# Tuning a nanobody against PrtN

The target is the pyocin activator protein PrtN from Gammaproteobacteria, or possibly one domain of it. The binder is a 126-residue nanobody.

Target sequence: MNTAFLLMAQFNKAIVPLDEICKTYFGLESRTAQNYAKAGRLPVAAFRTGSSNKAPWLVNITDLAEYLDKQRDAAKQDQINVA

Starting nanobody: QVQLVESGGGLVQAGGSLRLSCAVSGRTDSIDVAGWFRQAPGKEREFVAGIEWSDGTTYVADSAKGRFTISRDNAKNSVYLQMDSLKPEDTALYYCAAMALSEDPSAYYDVYEFYWGQGTQVTVSS

This is the structural model for those sequences.
């Protein structure tokens, strides 16, 4: 399954605000996710465009897809190890 | 820019077959993945099948596995959905879709774009 293809179909854009995805994919409320982005603690690169410290944090959908694939693959290996 | 034009939809009896075609034009060398989605009345659009442009790896949704086959023809820049053993629940508007790499030189990193066709109706009568 191509995760990037499916996510792109869902969001209909390649770059999404961190606030739209942080709860679903990172389990973080928006304020916490923004603090993590600032500190470089998110599992996926987040960035802002321009010079404003009020600009929204953004995430590339394909980077999110790669992270999700890694998490799924790790979970599959844990299932095999338990069996 | 990438343009997608679907064809091959129509009315077919249950158990029958149809082959959908998606003609792809424009910057076809930038395509990474193409595929098919469908939307039945009152339901959300759902994935049907996809194909990797570079190596031809295919993906098929569980609801269509064993009945639908996705393929492509590099010379014609076309993507096909062969639908066999059709059921009334396959009735939907079928959309071709493609994910392609943007060629915006001002981008800080690789940016992908997503394109939809207009859709072709498939109706399966019982």
């Amino acid at each position: 399954m191509n995760t990037a293809f499916l996510l792109m179909a869902q969001f209909n854009k390649a770059i999404v605000p961190l606030d739209e995805i942080c709860k679903t994919y990172f389990g973080l409320e928006s304020r916490t996710a923004q603090n993590y982005a600032k500190a470089g603690r998110l599992p996926v690169a987040a960035f802002r465009t321009g010079s404003s410290n009020k600009a929204p944090w953004l995430v590339n959908i394909t980077d999110l897809a790669e992270y999700l694939d890694k998490q799924r693959d790790a979970a599959k290996q844990d299932q095999i190890n338990v069996a | 820019q990438v343009q997608l034009v679907e064809s091959g939809g129509g009315l077919v009896q249950a158990g029958g077959s149809l082959r959908l075609s998606c003609a792809v034009s424009g910057r076809t060398d930038s395509i990474d993945v193409a595929g098919w989605f469908r939307q039945a009345p009152g339901k959300e659009r759902e994935f049907v099948a996809g194909i990797e442009w570079s190596d031809g790896t295919t993906y098929v949704a569980d609801s269509a596995k064993g009945r639908f086959t996705i393929s492509r023809d590099n010379a014609k820049n076309s993507v096909y959905l062969q639908m066999d053993s059709l059921k009334p629940e396959d009735t939907a508007l079928y959309y071709c879709a493609a994910m392609a790499l943007s060629e915006d030189p001002s981008a800080y990193y690789d940016v992908y774009e997503f394109y939809w066709g207009q859709g072709t109706q498939v109706t399966v009568s019982s």

Residues are numbered sequentially along each chain, not by an antibody scheme. The site combines the target's N-terminus (Met1, Asn2), a largely nonpolar helix face (Ala4, Phe5, Leu6, Met8, Ala9), and a neighbouring patch that includes Ile15, Phe47, Asn60 and Thr62. The nanobody initially meets the helix mainly with its framework and CDR3, the N-terminus with CDR2, and the patch with CDR3.

All structures and binding changes here are a computational model's predictions, not observations. Every substitution is in the nanobody, and each design is compared with the baseline, the best design up to that point.

## Gly35 to Met, Tyr109 to Leu, Tyr112 to Phe

What happens when CDR1 gains a methionine and two CDR3 tyrosines become purely nonpolar? The modelled interface deteriorates sharply, and no reliable binding pose emerges. Gly35 lies just beside target Phe5, so methionine may crowd it. However, Tyr109 rests on target Ile15 and Phe47, and Tyr112 on target Thr62, so any of the three could be responsible.

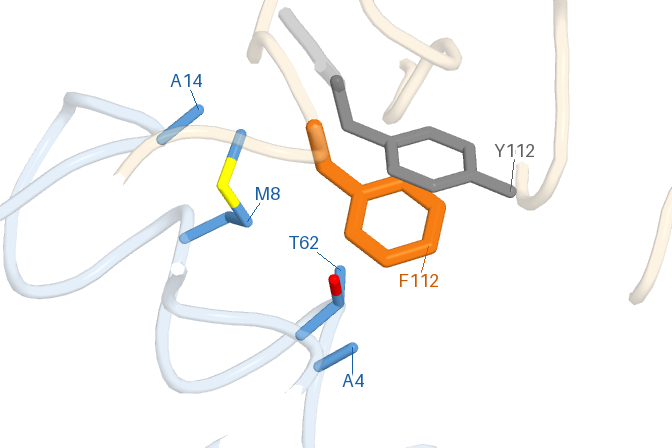
Tyr112 to Phe, laid onto the earlier design's pose, with the old side chain gray, the new one orange, and target Ala4, Met8, Ala14 and Thr62 blue. Throughout, dashed lines are the polar contacts of just the one model drawn; the text counts only contacts that most of the models share.

## Ile51 to Tyr, Val111 to Ile, Phe114 to Met

How does an aromatic ring added to CDR2 combine with two nonpolar exchanges in CDR3? The trio is predicted to improve binding and becomes the baseline. Met114 keeps phenylalanine's contacts with target Phe5, Met8 and Ala9, perhaps fitting them more flexibly. Ile111 brushes target Ile15 and Asn60 as well as Ala14, while position 51 makes no lasting contact. The credit cannot be divided.

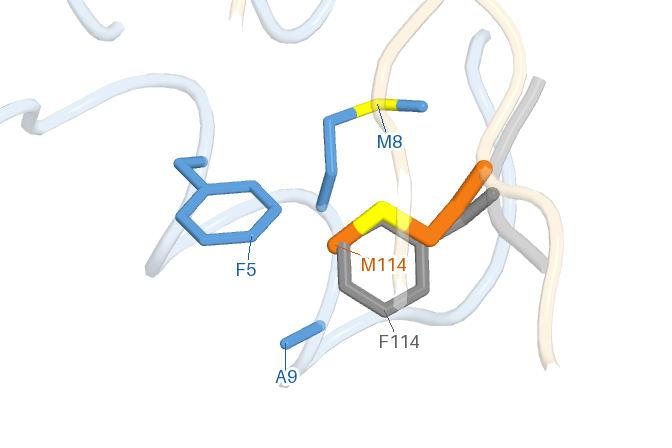
Phe114 to Met beside target Phe5, Met8 and Ala9.

## Asp32 to Glu, Tyr59 to Phe, Ala97 to Val

What does one small change in each CDR do? Here the modelled interface deteriorates. Glu32 loses aspartate's faint touch on target Asn2, Phe59 trades target Met1 for Phe5, and Val97 stays against target Phe5. The framework also loses contacts with target Met1 and Leu6, suggesting a less snug fit.

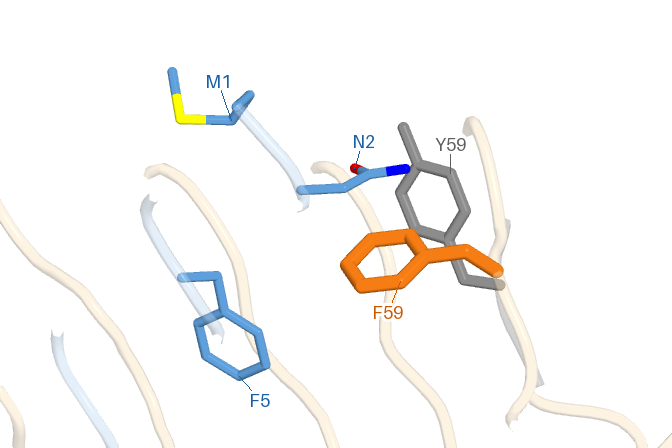
Tyr59 to Phe with target Met1, Asn2 and Phe5.

## Tyr59 to Lys, Ala97 to Gly, Tyr108 to Phe

How does the nanobody respond to a charge in CDR2 and two trimmed CDR3 side chains? Predicted binding is impaired, and the pose becomes uncertain. The design gives up the ring lying against target Met1 and Asn2 and the methyl group against target Phe5. Either loss could matter; Tyr108 has no stable contact at this stage.

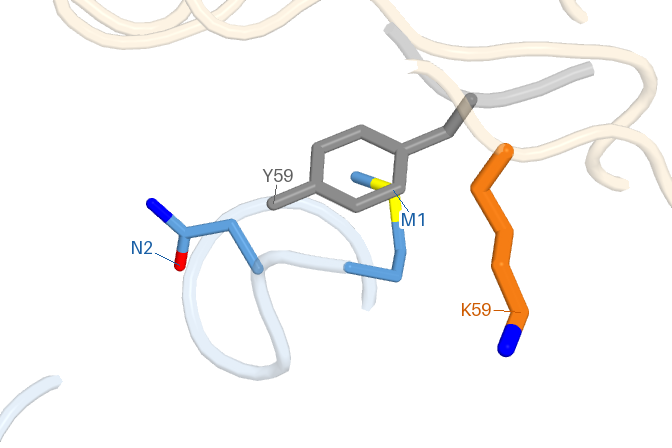
Tyr59 to Lys near target Met1 and Asn2.

## Tyr59 to Leu

What does leucine alone do at this CDR2 position? It is predicted to impair binding. Leu59 keeps target Met1 but leaves Asn2, which also loses its hydrogen bond to nanobody Glu52. Nanobody Asp32 and Val33 pick up target Asn2 instead, apparently without making up the difference.

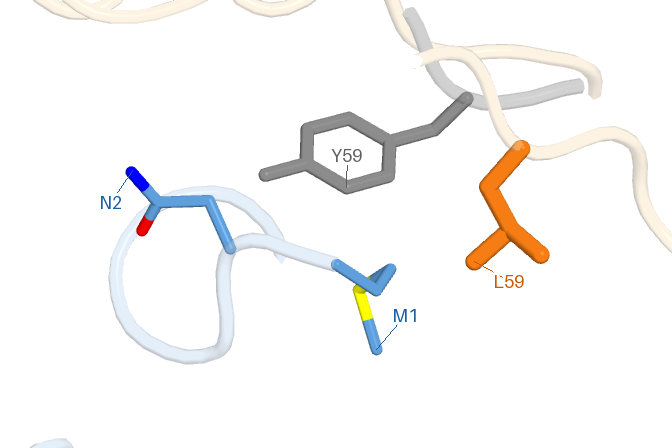
Tyr59 to Leu alongside target Met1 and Asn2.

## Tyr109 to Gly

What follows from removing a CDR3 side chain entirely? The modelled interface improves, and Gly109 is carried forward. Tyrosine lies against target Phe47, whereas glycine only grazes target Asn60. Those contacts do not explain the gain, though glycine's backbone freedom may let the loop settle more comfortably.

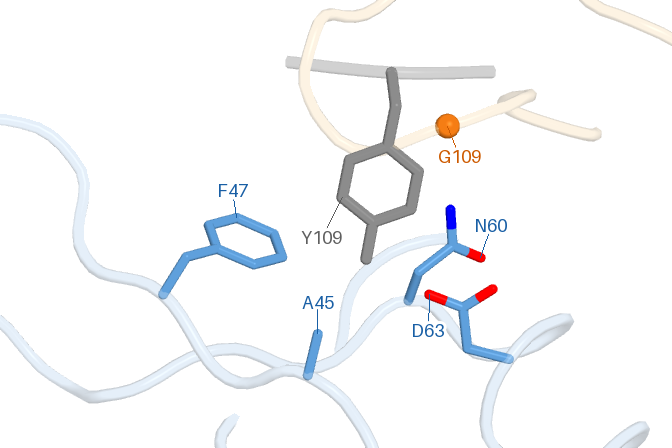
Tyr109 to Gly with target Ala45, Phe47, Asn60 and Asp63.

## Val33 to Thr, Tyr59 to Leu, Tyr112 to Val

How does Leu59 fare alongside a new hydroxyl in CDR1 and a smaller residue in CDR3? Together they are predicted to improve binding, and all three enter the baseline. Thr33 keeps valine's contact with target Phe5, reaches Asn2 and hydrogen-bonds to the Met1 backbone. Nanobody Asp32 and Glu52 also gain hydrogen bonds to the target's N-terminal backbone, though framework Trp116 loses one to target Asn12.

Leu59 now rests on target Asn2, and position 112 shifts from target Thr62 to Met8. The new polar network plausibly drives the gain, but no substitution is isolated.

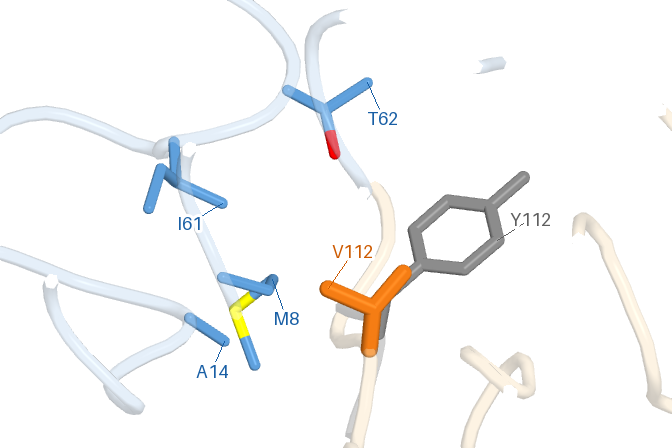
Tyr112 to Val among target Met8, Ala14, Ile61 and Thr62.

## Gly35 to Leu, Val112 to Asn

What comes of adding bulk to CDR1 and an amide to CDR3? The modelled interface deteriorates greatly, leaving no dependable pose. Leucine may crowd target Phe5, as proposed for methionine, while asparagine replaces a nonpolar partner of target Met8 with a polar one.

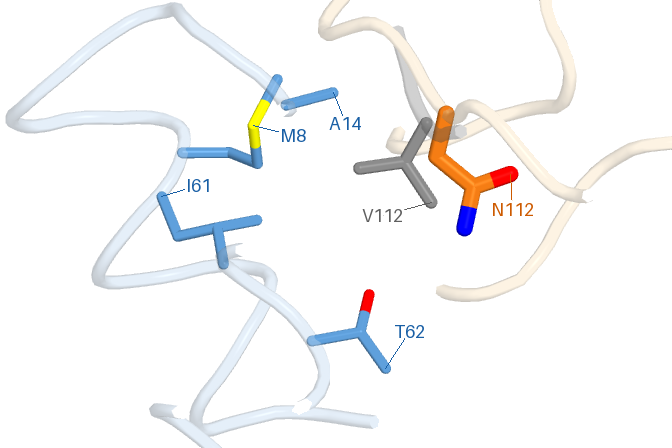
Val112 to Asn, laid onto the earlier design's pose, with target Met8, Ala14, Ile61 and Thr62.

## Ala107 to Pro, Asp110 to Lys

What if CDR3 takes a proline and a charge reversal? The modelled interface improves, making this the baseline. Position 107 has no persistent target contact either way, and Lys110 keeps the backbone hydrogen bond to target Asn60. Loop stiffening or altered charge could help, but the contacts show no cause.

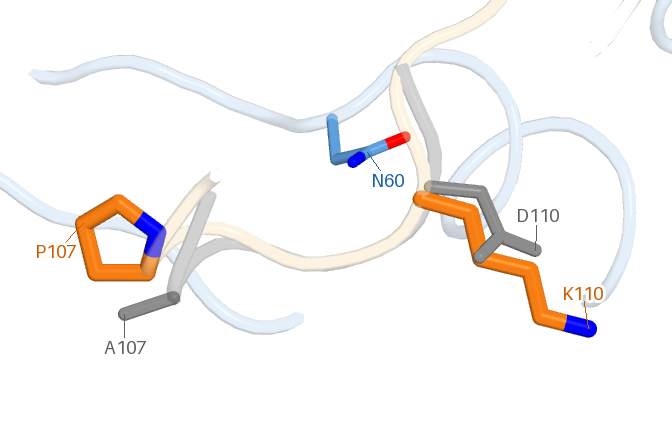
Asp110 to Lys and Ala107 to Pro, with target Asn60.

## Asp29 to Ser

Does removing this CDR1 charge matter? Predicted binding is essentially unchanged, so Asp29 stays. Neither residue holds a contact with the target.

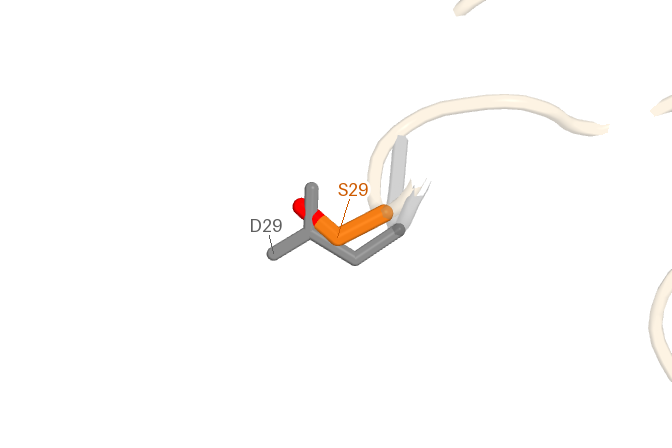
Asp29 to Ser, with no target residue close enough to draw.

## Met114 to Asp

How does an acid fare at this CDR3 position? It is predicted to impair binding severely, and no convincing pose remains. Methionine covers target Phe5, Met8 and Ala9. A short, charged side chain probably both loses that packing and pays to shed water against a nonpolar surface.

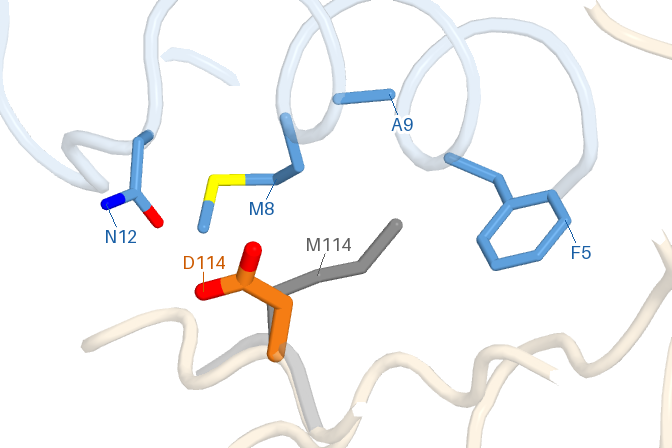
Met114 to Asp, laid onto the earlier design's pose, with target Phe5, Met8, Ala9 and Asn12.

## Leu59 to Tyr, Ile111 to Val, Met114 to Phe

What happens when three positions in CDR2 and CDR3 return to their starting residues? The modelled interface deteriorates markedly. Val111 loses target Ile15, Tyr59 sits on target Met1 instead of Asn2, and Phe114 keeps methionine's partners. Nanobody Asp32 and Thr33 switch their hydrogen bonds from the target's Met1 backbone to Asn2, suggesting that the exact polar partner matters.

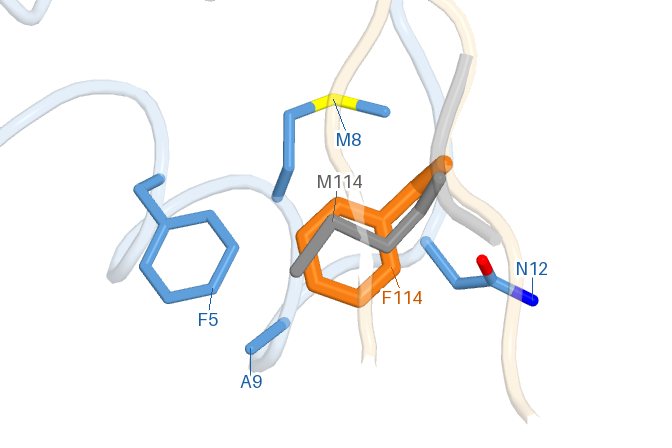
Met114 to Phe beside target Phe5, Met8, Ala9 and Asn12.

## Ile111 to Tyr

What does an aromatic ring do here in CDR3? The substitution is predicted to impair binding. Tyr111 lies on target Ala14 instead of Ile15, and neighbouring Val112 loses a contact it has by now with target Thr62. Isoleucine seems the better size, reaching further than valine without tyrosine's bulk.

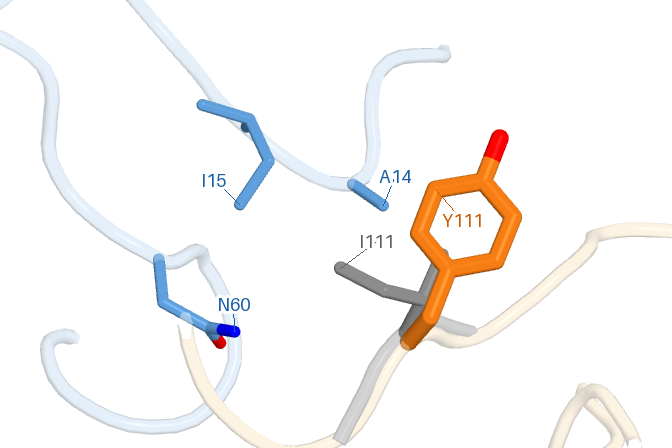
Ile111 to Tyr with target Ala14, Ile15 and Asn60.

## Ser54 to Arg

Does a positive charge here in CDR2 make a difference? The modelled interface holds level, and Ser54 is kept. Even the long arginine finds no regular partner on the target.

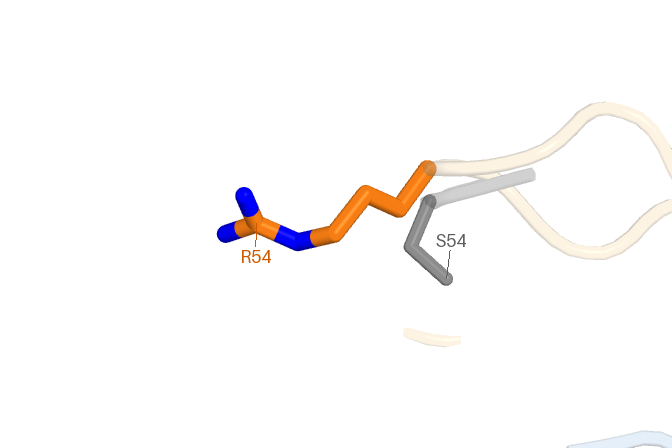
Ser54 to Arg, with no target residue near enough to show.

## Asp29 to Ser, Ser54 to Arg, Asp104 to Val

What if those two are combined with the removal of a CDR3 acid? Predicted binding stays about the same, as does the baseline. None of these positions engages the target, and making their net charge more positive has no evident effect.

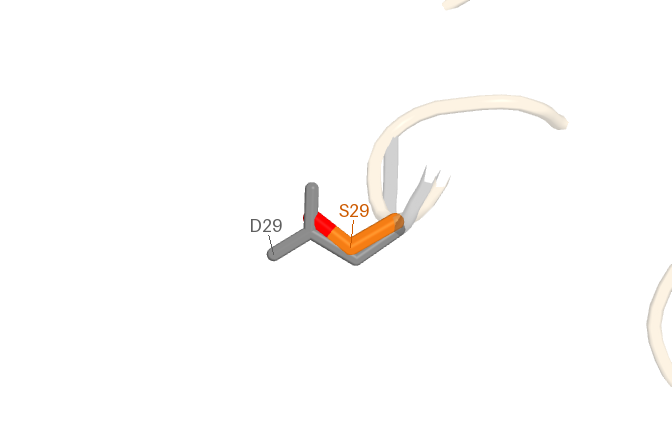
Asp29 to Ser, with no target residue within drawing range.

## Thr33 to Ile, Gly50 to Asn, Gly109 to Asn

How does a nonpolar residue in CDR1 combine with amides in CDR2 and CDR3? The modelled interface deteriorates substantially. Ile33 still touches target Asn2 and Phe5, but it has no hydroxyl for the Met1 backbone, and nanobody Asp32 loses its bond there too. Asn50 presses on target Phe5 and Asn109 on target Asn60, while framework Phe47 loses target Phe5, possibly through crowding.

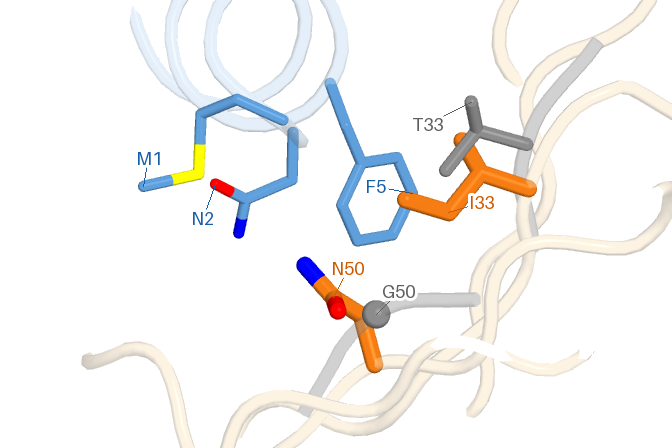
Thr33 to Ile and Gly50 to Asn, with target Met1, Asn2 and Phe5.

## Thr33 to Ile, Ala98 to Gln, Tyr108 to Val

And how does Ile33 fare with two different CDR3 changes? This design is predicted to impair binding heavily. Both CDR1 bonds to the target's Met1 backbone vanish again, as do those from nanobody Glu52 to target Asn2. Gln98 loses a light touch on target Phe5. Tyr108 by now lies against target Phe47 and Thr49; valine keeps Phe47 and the backbone bond to target Asn60, but loses Thr49. The recurring damage points toward Ile33, although it is never tested alone.

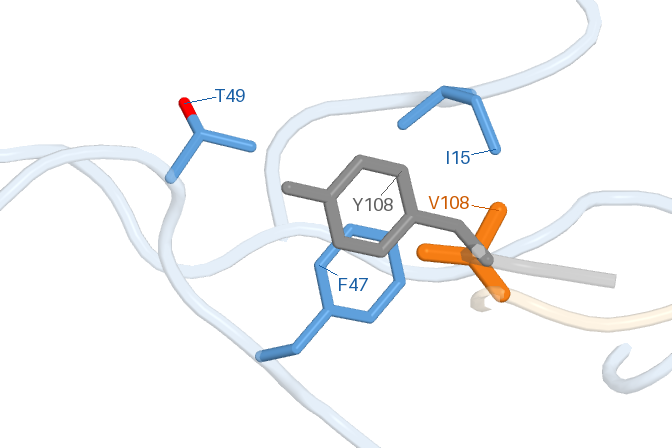
Tyr108 to Val near target Ile15, Phe47 and Thr49.

## Asp32 to Ala, Tyr51 to Phe, Tyr108 to Phe

What results from removing one polar group from each CDR? The modelled interface deteriorates steeply. Phe51 and Phe108 preserve the tyrosines' contacts. Ala32, however, cannot supply the side-chain hydrogen bond to the target's Met1 backbone, and nanobody Glu52 loses a bond and packing with target Asn2. Weakening this network is the likeliest cause.

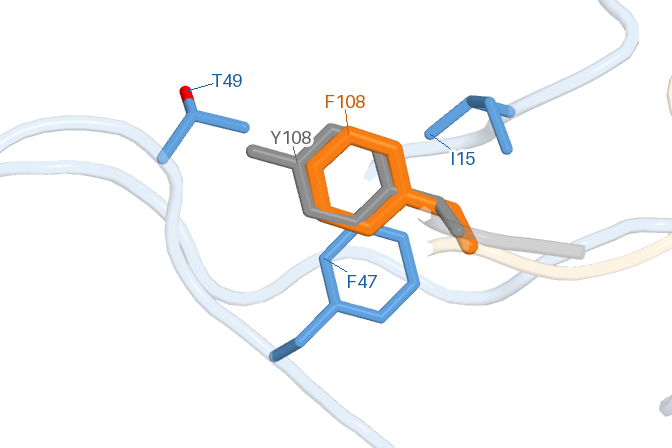
Tyr108 to Phe near target Ile15, Phe47 and Thr49.

## Thr58 to Pro

What does proline do at this CDR2 position? Predicted binding is about equal, so Thr58 remains. Both residues only skim target Asn2. Nanobody Glu52 loses a hydrogen bond to that asparagine while the backbone of nanobody Thr57 gains one, perhaps an even trade.

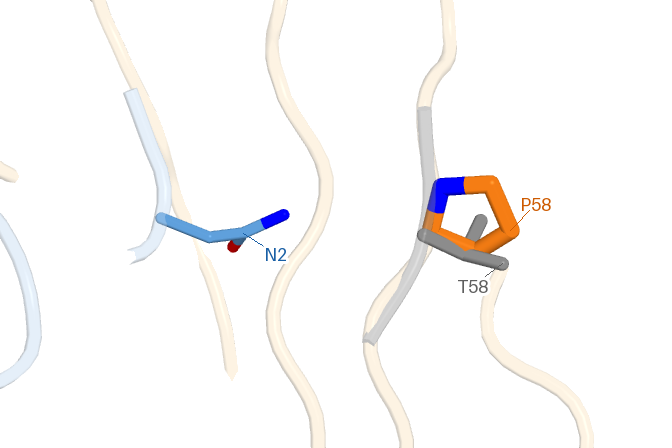
Thr58 to Pro beside target Asn2.

## The resulting nanobody

The best design overall is the baseline reached with Ala107 to Pro and Asp110 to Lys. It also carries Thr33, Tyr51, Leu59, Gly109, Ile111, Val112 and Met114. Its predicted binding is far better than the starting nanobody's, with moderate confidence in the modelled interface.

Final sequence: QVQLVESGGGLVQAGGSLRLSCAVSGRTDSIDTAGWFRQAPGKEREFVAGYEWSDGTTLVADSAKGRFTISRDNAKNSVYLQMDSLKPEDTALYYCAAMALSEDPSPYGKIVEMYWGQGTQVTVSS

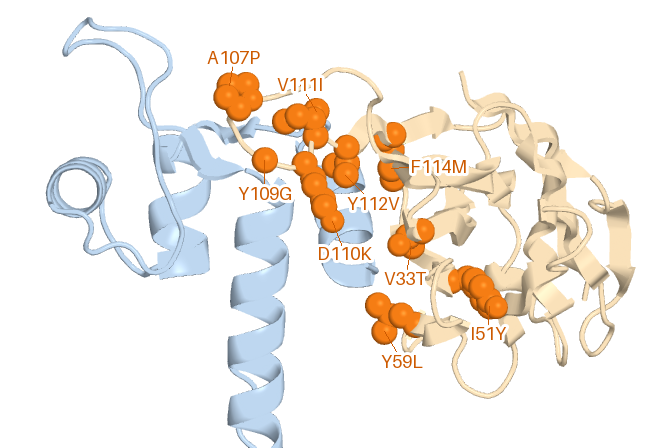
The whole final complex, with the target pale blue, the nanobody pale orange, and side chains that differ from the start as orange spheres.

## What PrtN wants from a binder

The predictions favor nonpolar cover for the target's helix face around Phe5, Met8 and Ala9. The nanobody supplies it through framework Phe37, Phe47 and Trp116, and CDR3 Ala97, Met99, Val112 and Met114. At target Met1 and Asn2, they favor hydrogen-bonding side chains: nanobody Asp32, Thr33 and Glu52. Leu59 fits beside these, but only in combination with other changes.

On the neighbouring patch, the model prefers a medium-sized aliphatic residue at 111 against target Ile15, with glycine at 109. The best design also sets Tyr108 against target Phe47 and Thr49 and bonds to target Asn60 through the backbone of 108 and 110.

The predictions argue against an acid at nanobody position 114 and tyrosine at 111. Less certainly, because these changes come in groups, they discourage enlarging Gly35 or removing the polar groups at 32 and 33. The substitutions tried at 29, 54, 58 and 104 offer no predicted gain.